Side-chain replacements in a minibinder against ClpS

The target was the ATP-dependent Clp protease adapter protein ClpS from Planctomycetota.

Target sequence: MASKSNAAVAEPEVATAAEPRQKRRQKPKRQPRYHVILWNDDDHTYSYVIQMMQKLFGHPQEKGFQIAEQVDKQGRAVCLTTTFEHAELKRDQIHAFGPDPGIPRCKGSMSATIEPETDVEN

Starting binder sequence: DAAARARELMERPRRQGYFNMRQLRRAMDLVKEAGDPELRRRFEELMRAVGFPGLLPFVRERLDEQ

A model of the two together, with the target as the first chain:
């Protein structure tokens, strides 16, 4: 919802002059960053997520548990925000992590995607 | 009745031998709602039997939150 309409506009000299408001929020971002998103499914355990977060991202167990909770409650969670190429590696590592040994019917890895960081408006 | 729903929900993990994430979250929510110490002990015993024992501290923390 905080998405601001991005009117393609020439330099807004007026906007700058009119608003000494501290929140001159149009901060151009020169290098966008990307989120690695972990998506929920019913074939994995909290333990799997915690171990994966620790091994792939170095997250302590408490943070891994919080990420698992968020994935479960909200359907998805951000594992890491980083450069595009690094995010691709981590997504691929999640996709290669394998099935959950704690769930015999589990067929494979969890799903991950990459999304641009939304607060990087031009 | 939260206690009755929790007991019913815990039957499937006991038979299948694991909790998936949804089952664990729902069990935690119902056990917390019921506030029944015997039910909580049974839940923790089930977690030990079919869950990851290392999760118990985190689960207990959530159950203790008010």
């Amino acid at each position: 919802m905080a998405s601001k309409s991005n009117a393609a506009v020439a330099e807004p000299e007026v906007a700058t002059a009119a608003e000494p408001r501290q929140k001159r929020r149009q901060k151009p971002k020169r290098q966008p960053r990307y989120h690695v998103i972990l998506w929920n499914d019913d074939d994995h355990t909290y333990s799997y997520v915690i171990q994966m977060m620790q091994k792939l991202f170095g997250h302590p167990q408490e943070k891994g548990f919080q990420i698992a909770e968020q994935v479960d409650k909200q359907g998805r969670a951000v594992c890491l925000t980083t450069t595009f190429e690094h995010a691709e590696l981590k997504r691929d590592q999640i996709h290669a992590f394998g099935p959950d040994p704690g769930i015999p019917r589990c067929k494979g890895s969890m799903s991950a995607t990459i999304e641009p960081e939304t607060d990087v408006e031009n | 009745d939260a206690a009755a729903r929790a007991r019913e929900l815990m039957e499937r993990p006991r038979r299948q031998g694991y909790f998936n994430m949804r089952q664990l979250r729902r069990a935690m929510d119902l056990v917390k709602e019921a506030g029944d110490p015997e039910l909580r002990r049974r839940f923790e015993e089930l977690m030990r039997a079919v869950g990851f024992p290392g999760l118990l501290p985190f689960v207990r923390e959530r159950l203790d939150e008010q």

All structures and effects described here were computed by a predictive model, not measured.

1. The first design introduced N20Y and M21N into the starting binder. N20, in a loop, had rested on target D42 and hydrogen-bonded to its backbone. M21, in helix 2, had made a backbone-to-backbone hydrogen bond with target H44 and packed against H44, T45, Y46, V49 and D72. The design ranked far worse. It could not be placed reliably on the target, and either the added bulk at position 20 or the lost hydrophobic surface at 21 may have been responsible.

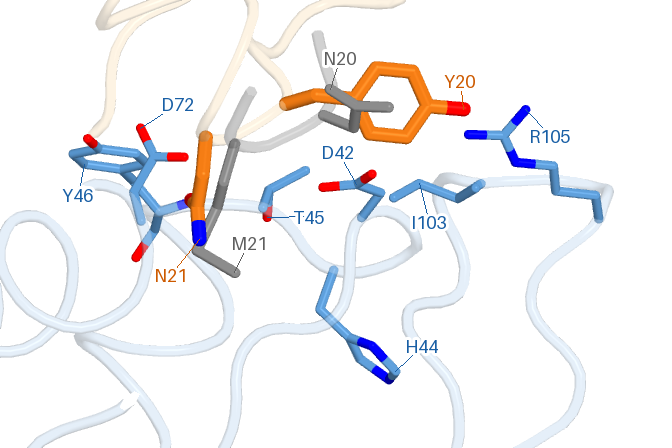
Binder replacements N20Y and M21N near target D42, H44 and Y46, with old side chains gray, new ones orange and target residues blue. Here and below, any dashes link polar atoms that lie close in one sampled model; the discussion ignores those that don't recur across predictions.

2. M21H, R22K and F52N were made together in the starting binder. Besides altering the methionine next to target Y46, they replaced an arginine salt-bridged to target D42 and a loop phenylalanine lying against target S47. Predicted affinity fell sharply. No dependable binding mode emerged, so the effect of two more polar side chains could not be separated from that of a shorter cation.

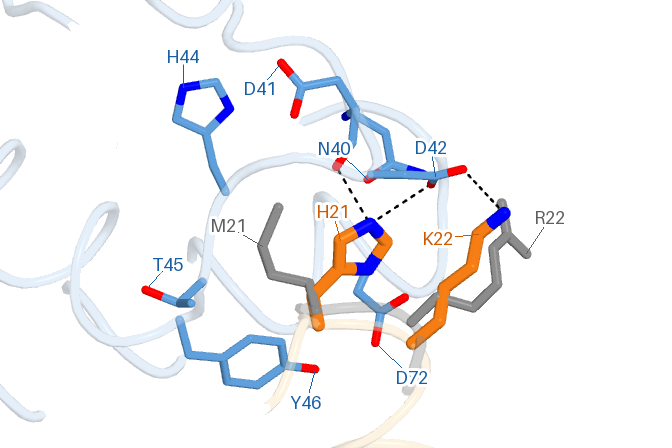
Binder M21H and R22K with target D42, H44, Y46 and D72.

3. The next design combined M21K, R22I and R62L. Binder M21 and R22 had engaged the target around H44 and D42, while R62, in helix 4, had lain against target F65 and paired with E69. By the model, this variant was much less likely to bind. Its position was uncertain, but plausible costs were a charge in a hydrophobic contact and the removal of two salt-bridging groups.

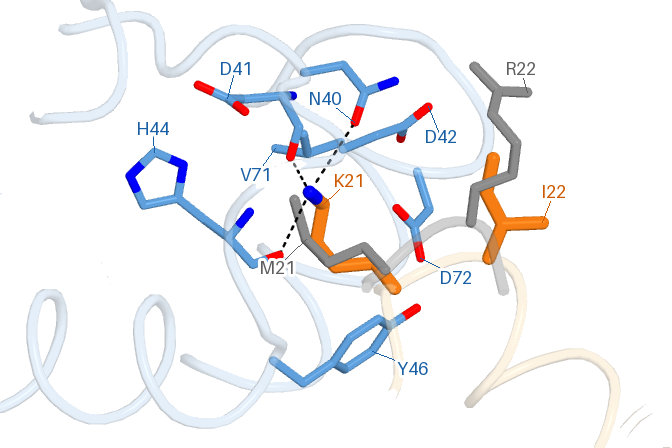
Target D41, D42, Y46 and D72 around binder M21K and R22I.

4. Y18W, F19E and M21N altered the approach to binder helix 2 and its first turn. Y18 had packed against target I103 and P104, F19 had grazed target T45, and M21 had reached target Y46 and V49. The combination was predicted to be highly damaging and gave no trustworthy contacts. It shared M21N with design 1, which cast suspicion on that replacement without isolating it.

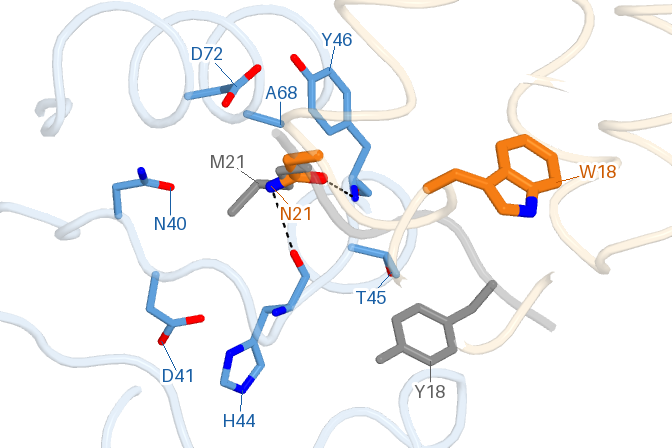
Binder Y18W and M21N, shown with target H44, T45 and Y46.

5. Binder M21 was left in place while Y18I, R22K and L55H were introduced. Y18 had touched target I103 and P104, R22 had paired with target D42, and L55, in helix 4, had contacted the rings of target Y46 and F65. The design ranked far below the starting binder, and its arrangement on the target was unresolved. Polar histidine may have suited that aromatic patch poorly, although the other replacements could also have contributed.

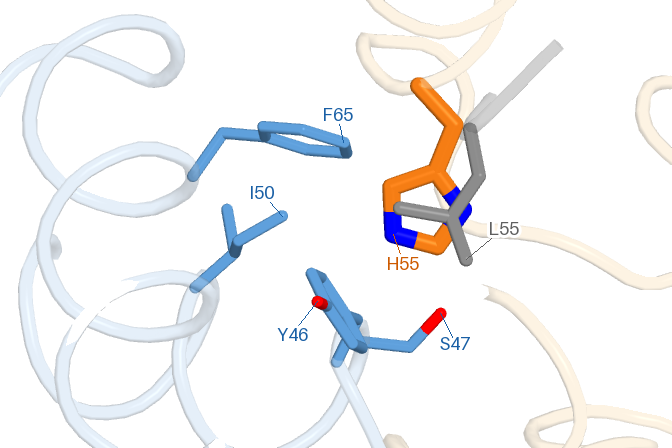
Binder L55H beside target Y46, S47, I50 and F65.

6. L55M alone changed the binder leucine that lay against target Y46 and F65. Predicted affinity fell, and the model could not settle on a complex. Because methionine is also hydrophobic, the result suggested that the compact, branched shape of leucine mattered here.

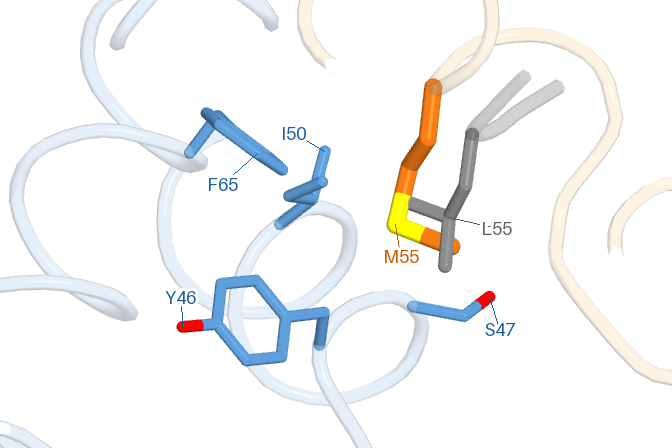
Binder L55M among target Y46, S47, I50 and F65.

7. The single replacement M21T shortened the binder side chain that had extended to target Y46, V49 and D72. The variant was far less likely to bind, by the model, and lacked a well-defined pose. This isolated position 21 as sensitive. Threonine, which is polar and branches next to the backbone, probably could not fill the space that methionine had occupied.

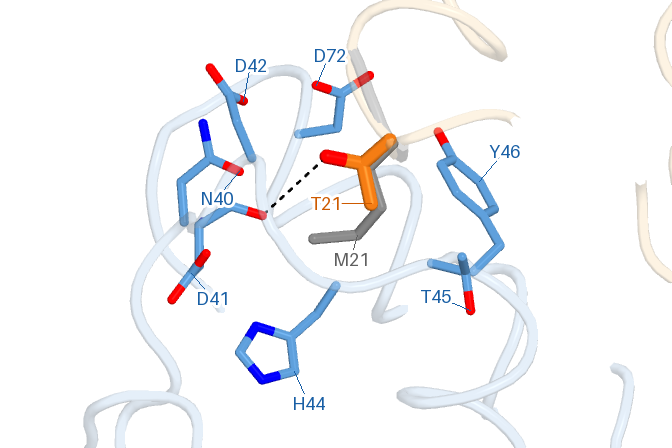
Binder M21T with target H44, T45, Y46 and D72.

8. M21H was combined with R25A and F58Y. Binder M21 had sat against target H44 through Y46, R25 had touched target K73 and formed a salt bridge with D72, and F58 had rested on target Q61, E62 and F65. Predicted affinity dropped steeply, leaving the starting binder as the best design so far. No reliable contacts were available to distinguish among a polar ring at 21, a lost charge at 25 and an added hydroxyl at 58.

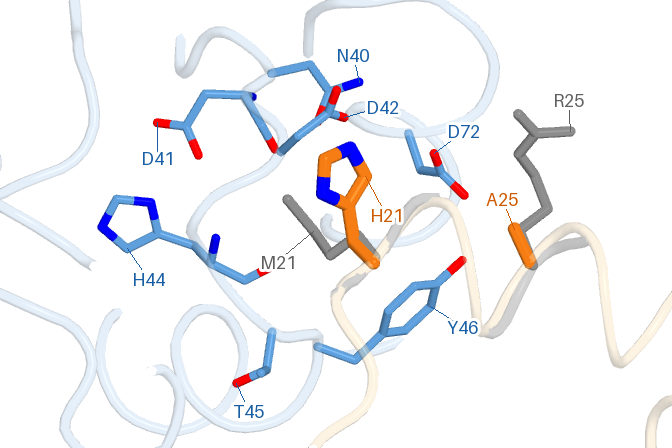
Binder M21H and R25A, laid onto the earlier design's pose, near target H44, Y46 and D72.

9. M21L exchanged the flexible binder methionine, which had contacted target H44, T45, Y46, V49 and D72, for a branched side chain of similar size. Predicted affinity rose, and the replacement was carried forward. L21 kept the backbone hydrogen bond to target H44 and packed against T45, Y46 and V49, though no longer against H44 or D72. Leucine may have fitted this hydrophobic site more closely while giving up less flexibility on binding.

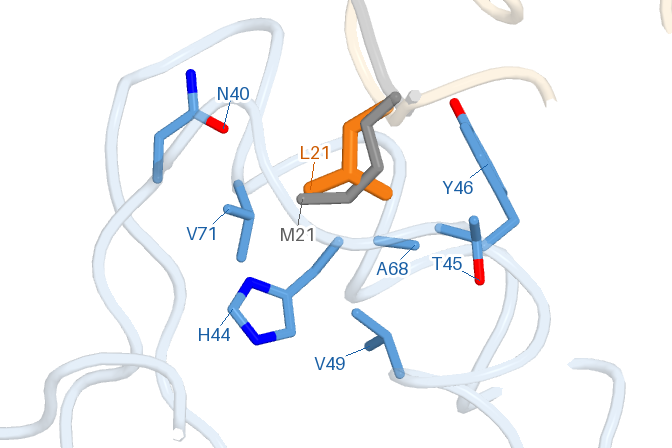
Binder M21L surrounded by target H44, Y46, V49 and V71.

10. F19Q and L55T were added to the best design so far, in which binder F19 lightly touched target T45 and L55 lay against target F65. The pair was predicted to be severely damaging, and no convincing complex was obtained. Both replacements traded hydrophobic side chains for smaller polar ones, which could have disturbed either the interface or the binder's own packing.

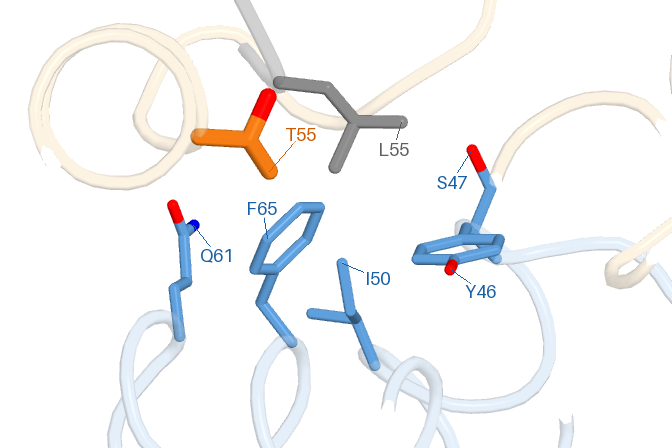
Binder L55T near target Y46, I50, Q61 and F65.

11. P13V, L24M and F52I were made on the M21L background. Binder P13, in helix 1, had no persistent target contact, whereas L24 had packed against target Y46 and F52 against target S47. The design ranked far better, and all three replacements were retained. V13 remained off the interface, M24 still met target Y46, and I52 only brushed target S47. These contacts did not explain the gain. Removing a helical proline might have steadied the fold, but no replacement was tested separately.

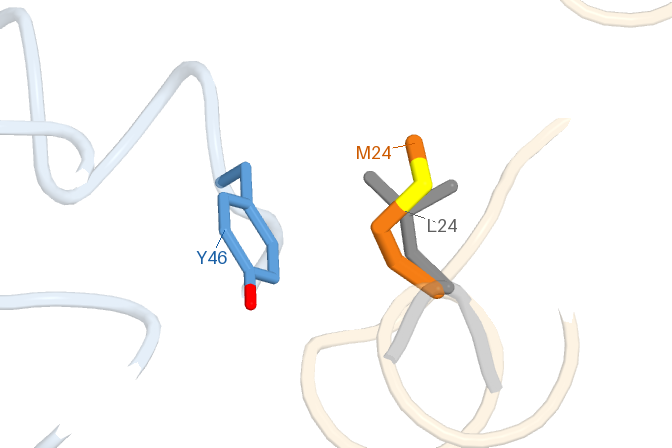
Binder L24M next to target Y46.

12. L55H was now examined alone in the best design so far, where binder L55 contacted target F65. Predicted affinity fell substantially. H55 left target F65 to touch and hydrogen-bond with S47, and binder L21 picked up a contact with target V71. The new polar interaction apparently did not compensate for the hydrophobic packing that leucine had supplied.

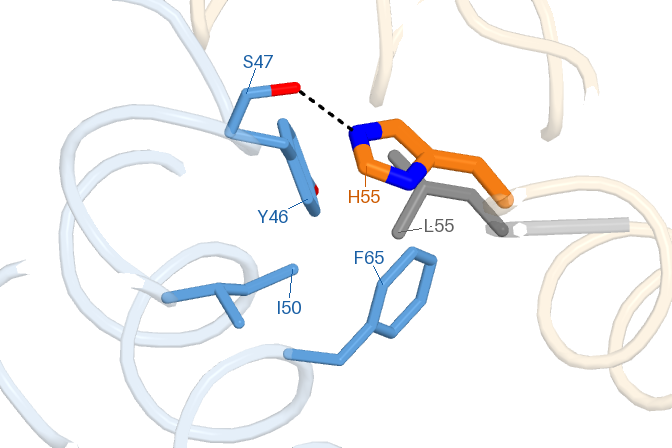
Target Y46, S47, I50 and F65 around binder L55H.

13. A49E and E61A added one negative charge to the binder and removed another. A49, in helix 3, had made no lasting target contact, and E61 had been close to the like-charged target E62. The pair was predicted to be tolerated, ranking about the same, and was not kept. Neither new residue steadily touched the target. Any relief of repulsion was presumably small or offset by A49E.

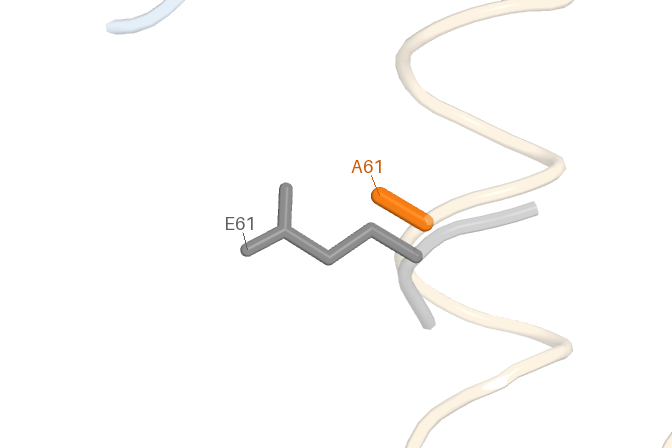
Binder E61A, with no target residue near enough to be drawn.

14. V50L and G54E enlarged residues in binder helices 3 and 4, neither of which had consistently contacted the target. The variant was more likely to bind, by the model, and became the best design so far. L50 stayed off the interface and E54 made only glancing contact with target S47, which left the improvement largely unexplained. Better internal packing or a more stable helix without glycine was possible.

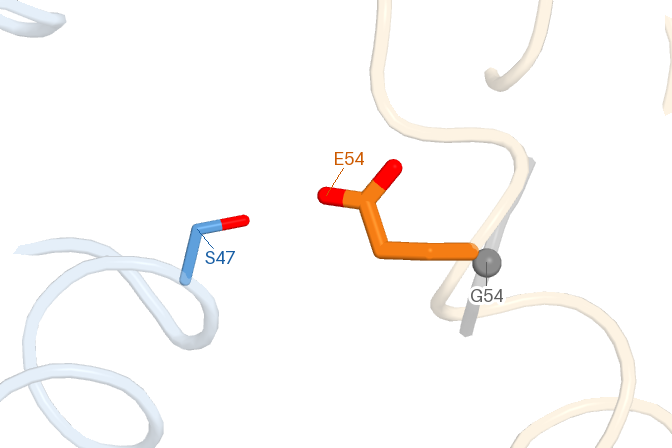
Binder G54E alongside target S47.

15. L21V removed one carbon from the binder leucine, which by then packed against target T45, Y46, V49 and V71. The design ranked far worse. V21 preserved the backbone bond to target H44 and the contacts with T45 and Y46, but lost V49 and V71 and touched D72 instead. Binder R22 also gained contact with target D72, and binder M28 with target Y46. Valine, like the similarly shaped threonine, was probably too short for the site, indicating that hydrophobicity alone was insufficient.

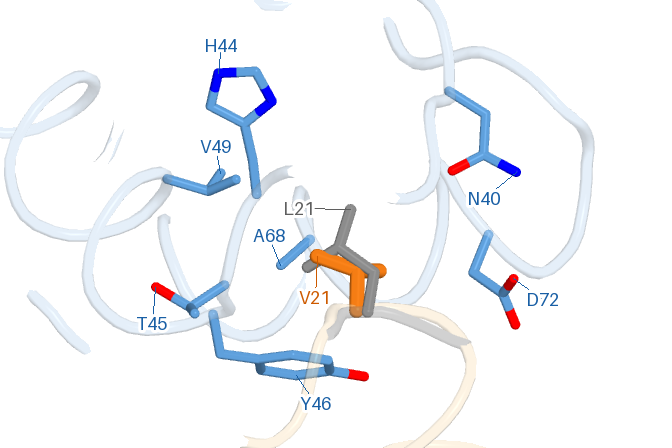
Binder L21V with target H44, Y46, V49 and D72.

16. L21Q and R22K replaced the binder leucine that reached target V49 and V71 and the arginine paired with target D42. A large fall in predicted affinity followed. Q21 kept the backbone bond to target H44 and added a hydrogen bond to the D41 backbone, but no longer packed against either valine. K22 only skimmed target D42 and D72, without a salt bridge, while binder M28 gained contact with target Y46. The lost packing, the lost ion pair or both seemed to outweigh the new interactions.

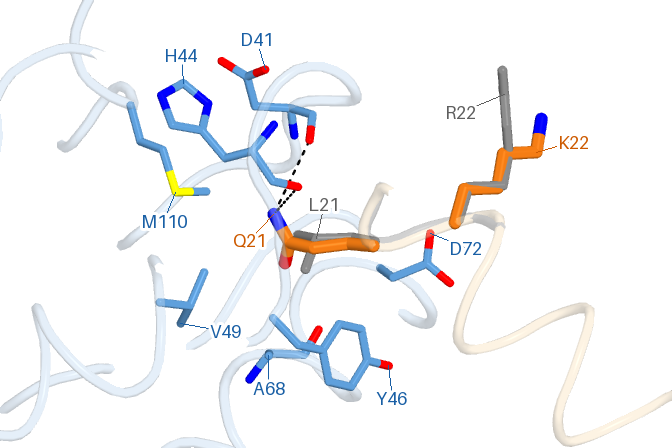
Binder L21Q and R22K near target D41, H44, V49 and D72.

17. F19Y, L21P and R25P were introduced together. Binder F19 had lain at the edge of target T45, L21 had filled the hydrophobic site and bonded to the target H44 backbone, and R25 had engaged target D72 and K73. The set was predicted to be strongly damaging, with no credible placement on the target. Proline lacks a backbone amide hydrogen, so two prolines may have disrupted helix 2 and the bond to target H44, besides removing a salt bridge.

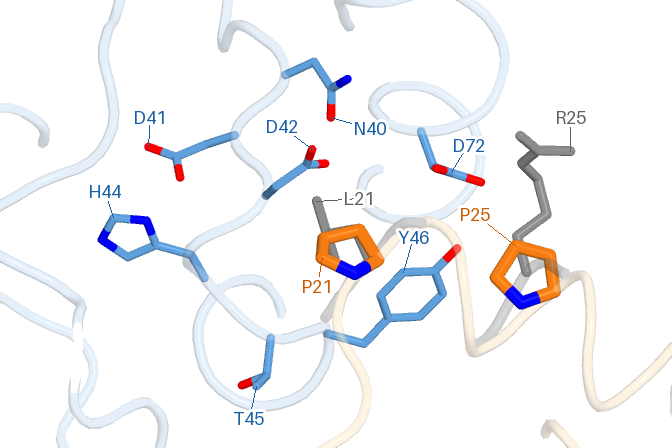
Binder L21P and R25P with target D42, H44, Y46 and D72.

Design 14 was the best overall. It carried P13V, M21L, L24M, V50L, F52I and G54E, ranked far better than the starting binder and had a confidently predicted interface.

Final binder sequence: DAAARARELMERVRRQGYFNLRQMRRAMDLVKEAGDPELRRRFEELMRALGIPELLPFVRERLDEQ

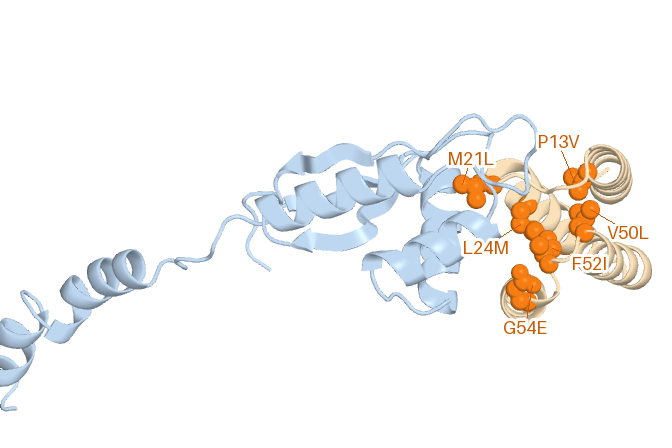
The whole final complex, with the target pale blue, the binder pale orange and side chains that differ from the start as orange spheres.

The predictions favored a binder anchored by leucine at position 21, with its backbone bonded to target H44 and its side chain against target T45, Y46, V49 and V71. Around it, binder N20 hydrogen-bonded to the target D42 backbone, and arginines at 22, 25 and 62 paired with target D42, D72 and E69, respectively. Binder Y18 covered target I103 and P104, binder M24 met target Y46, and binder M28, F58 and V59 packed against target F65. This suggested a preference for cations opposite those acidic residues and nonpolar groups over the aromatic ones, although none of these surrounding positions was varied alone.

Leucine was also preferred at binder position 55, even though it was not among the final design's main contacts. The clearest choices to avoid, by the model, were valine or threonine at 21 and histidine or methionine at 55. Other polar or charged residues and proline at 21 appeared only in combinations, all of which ranked far worse.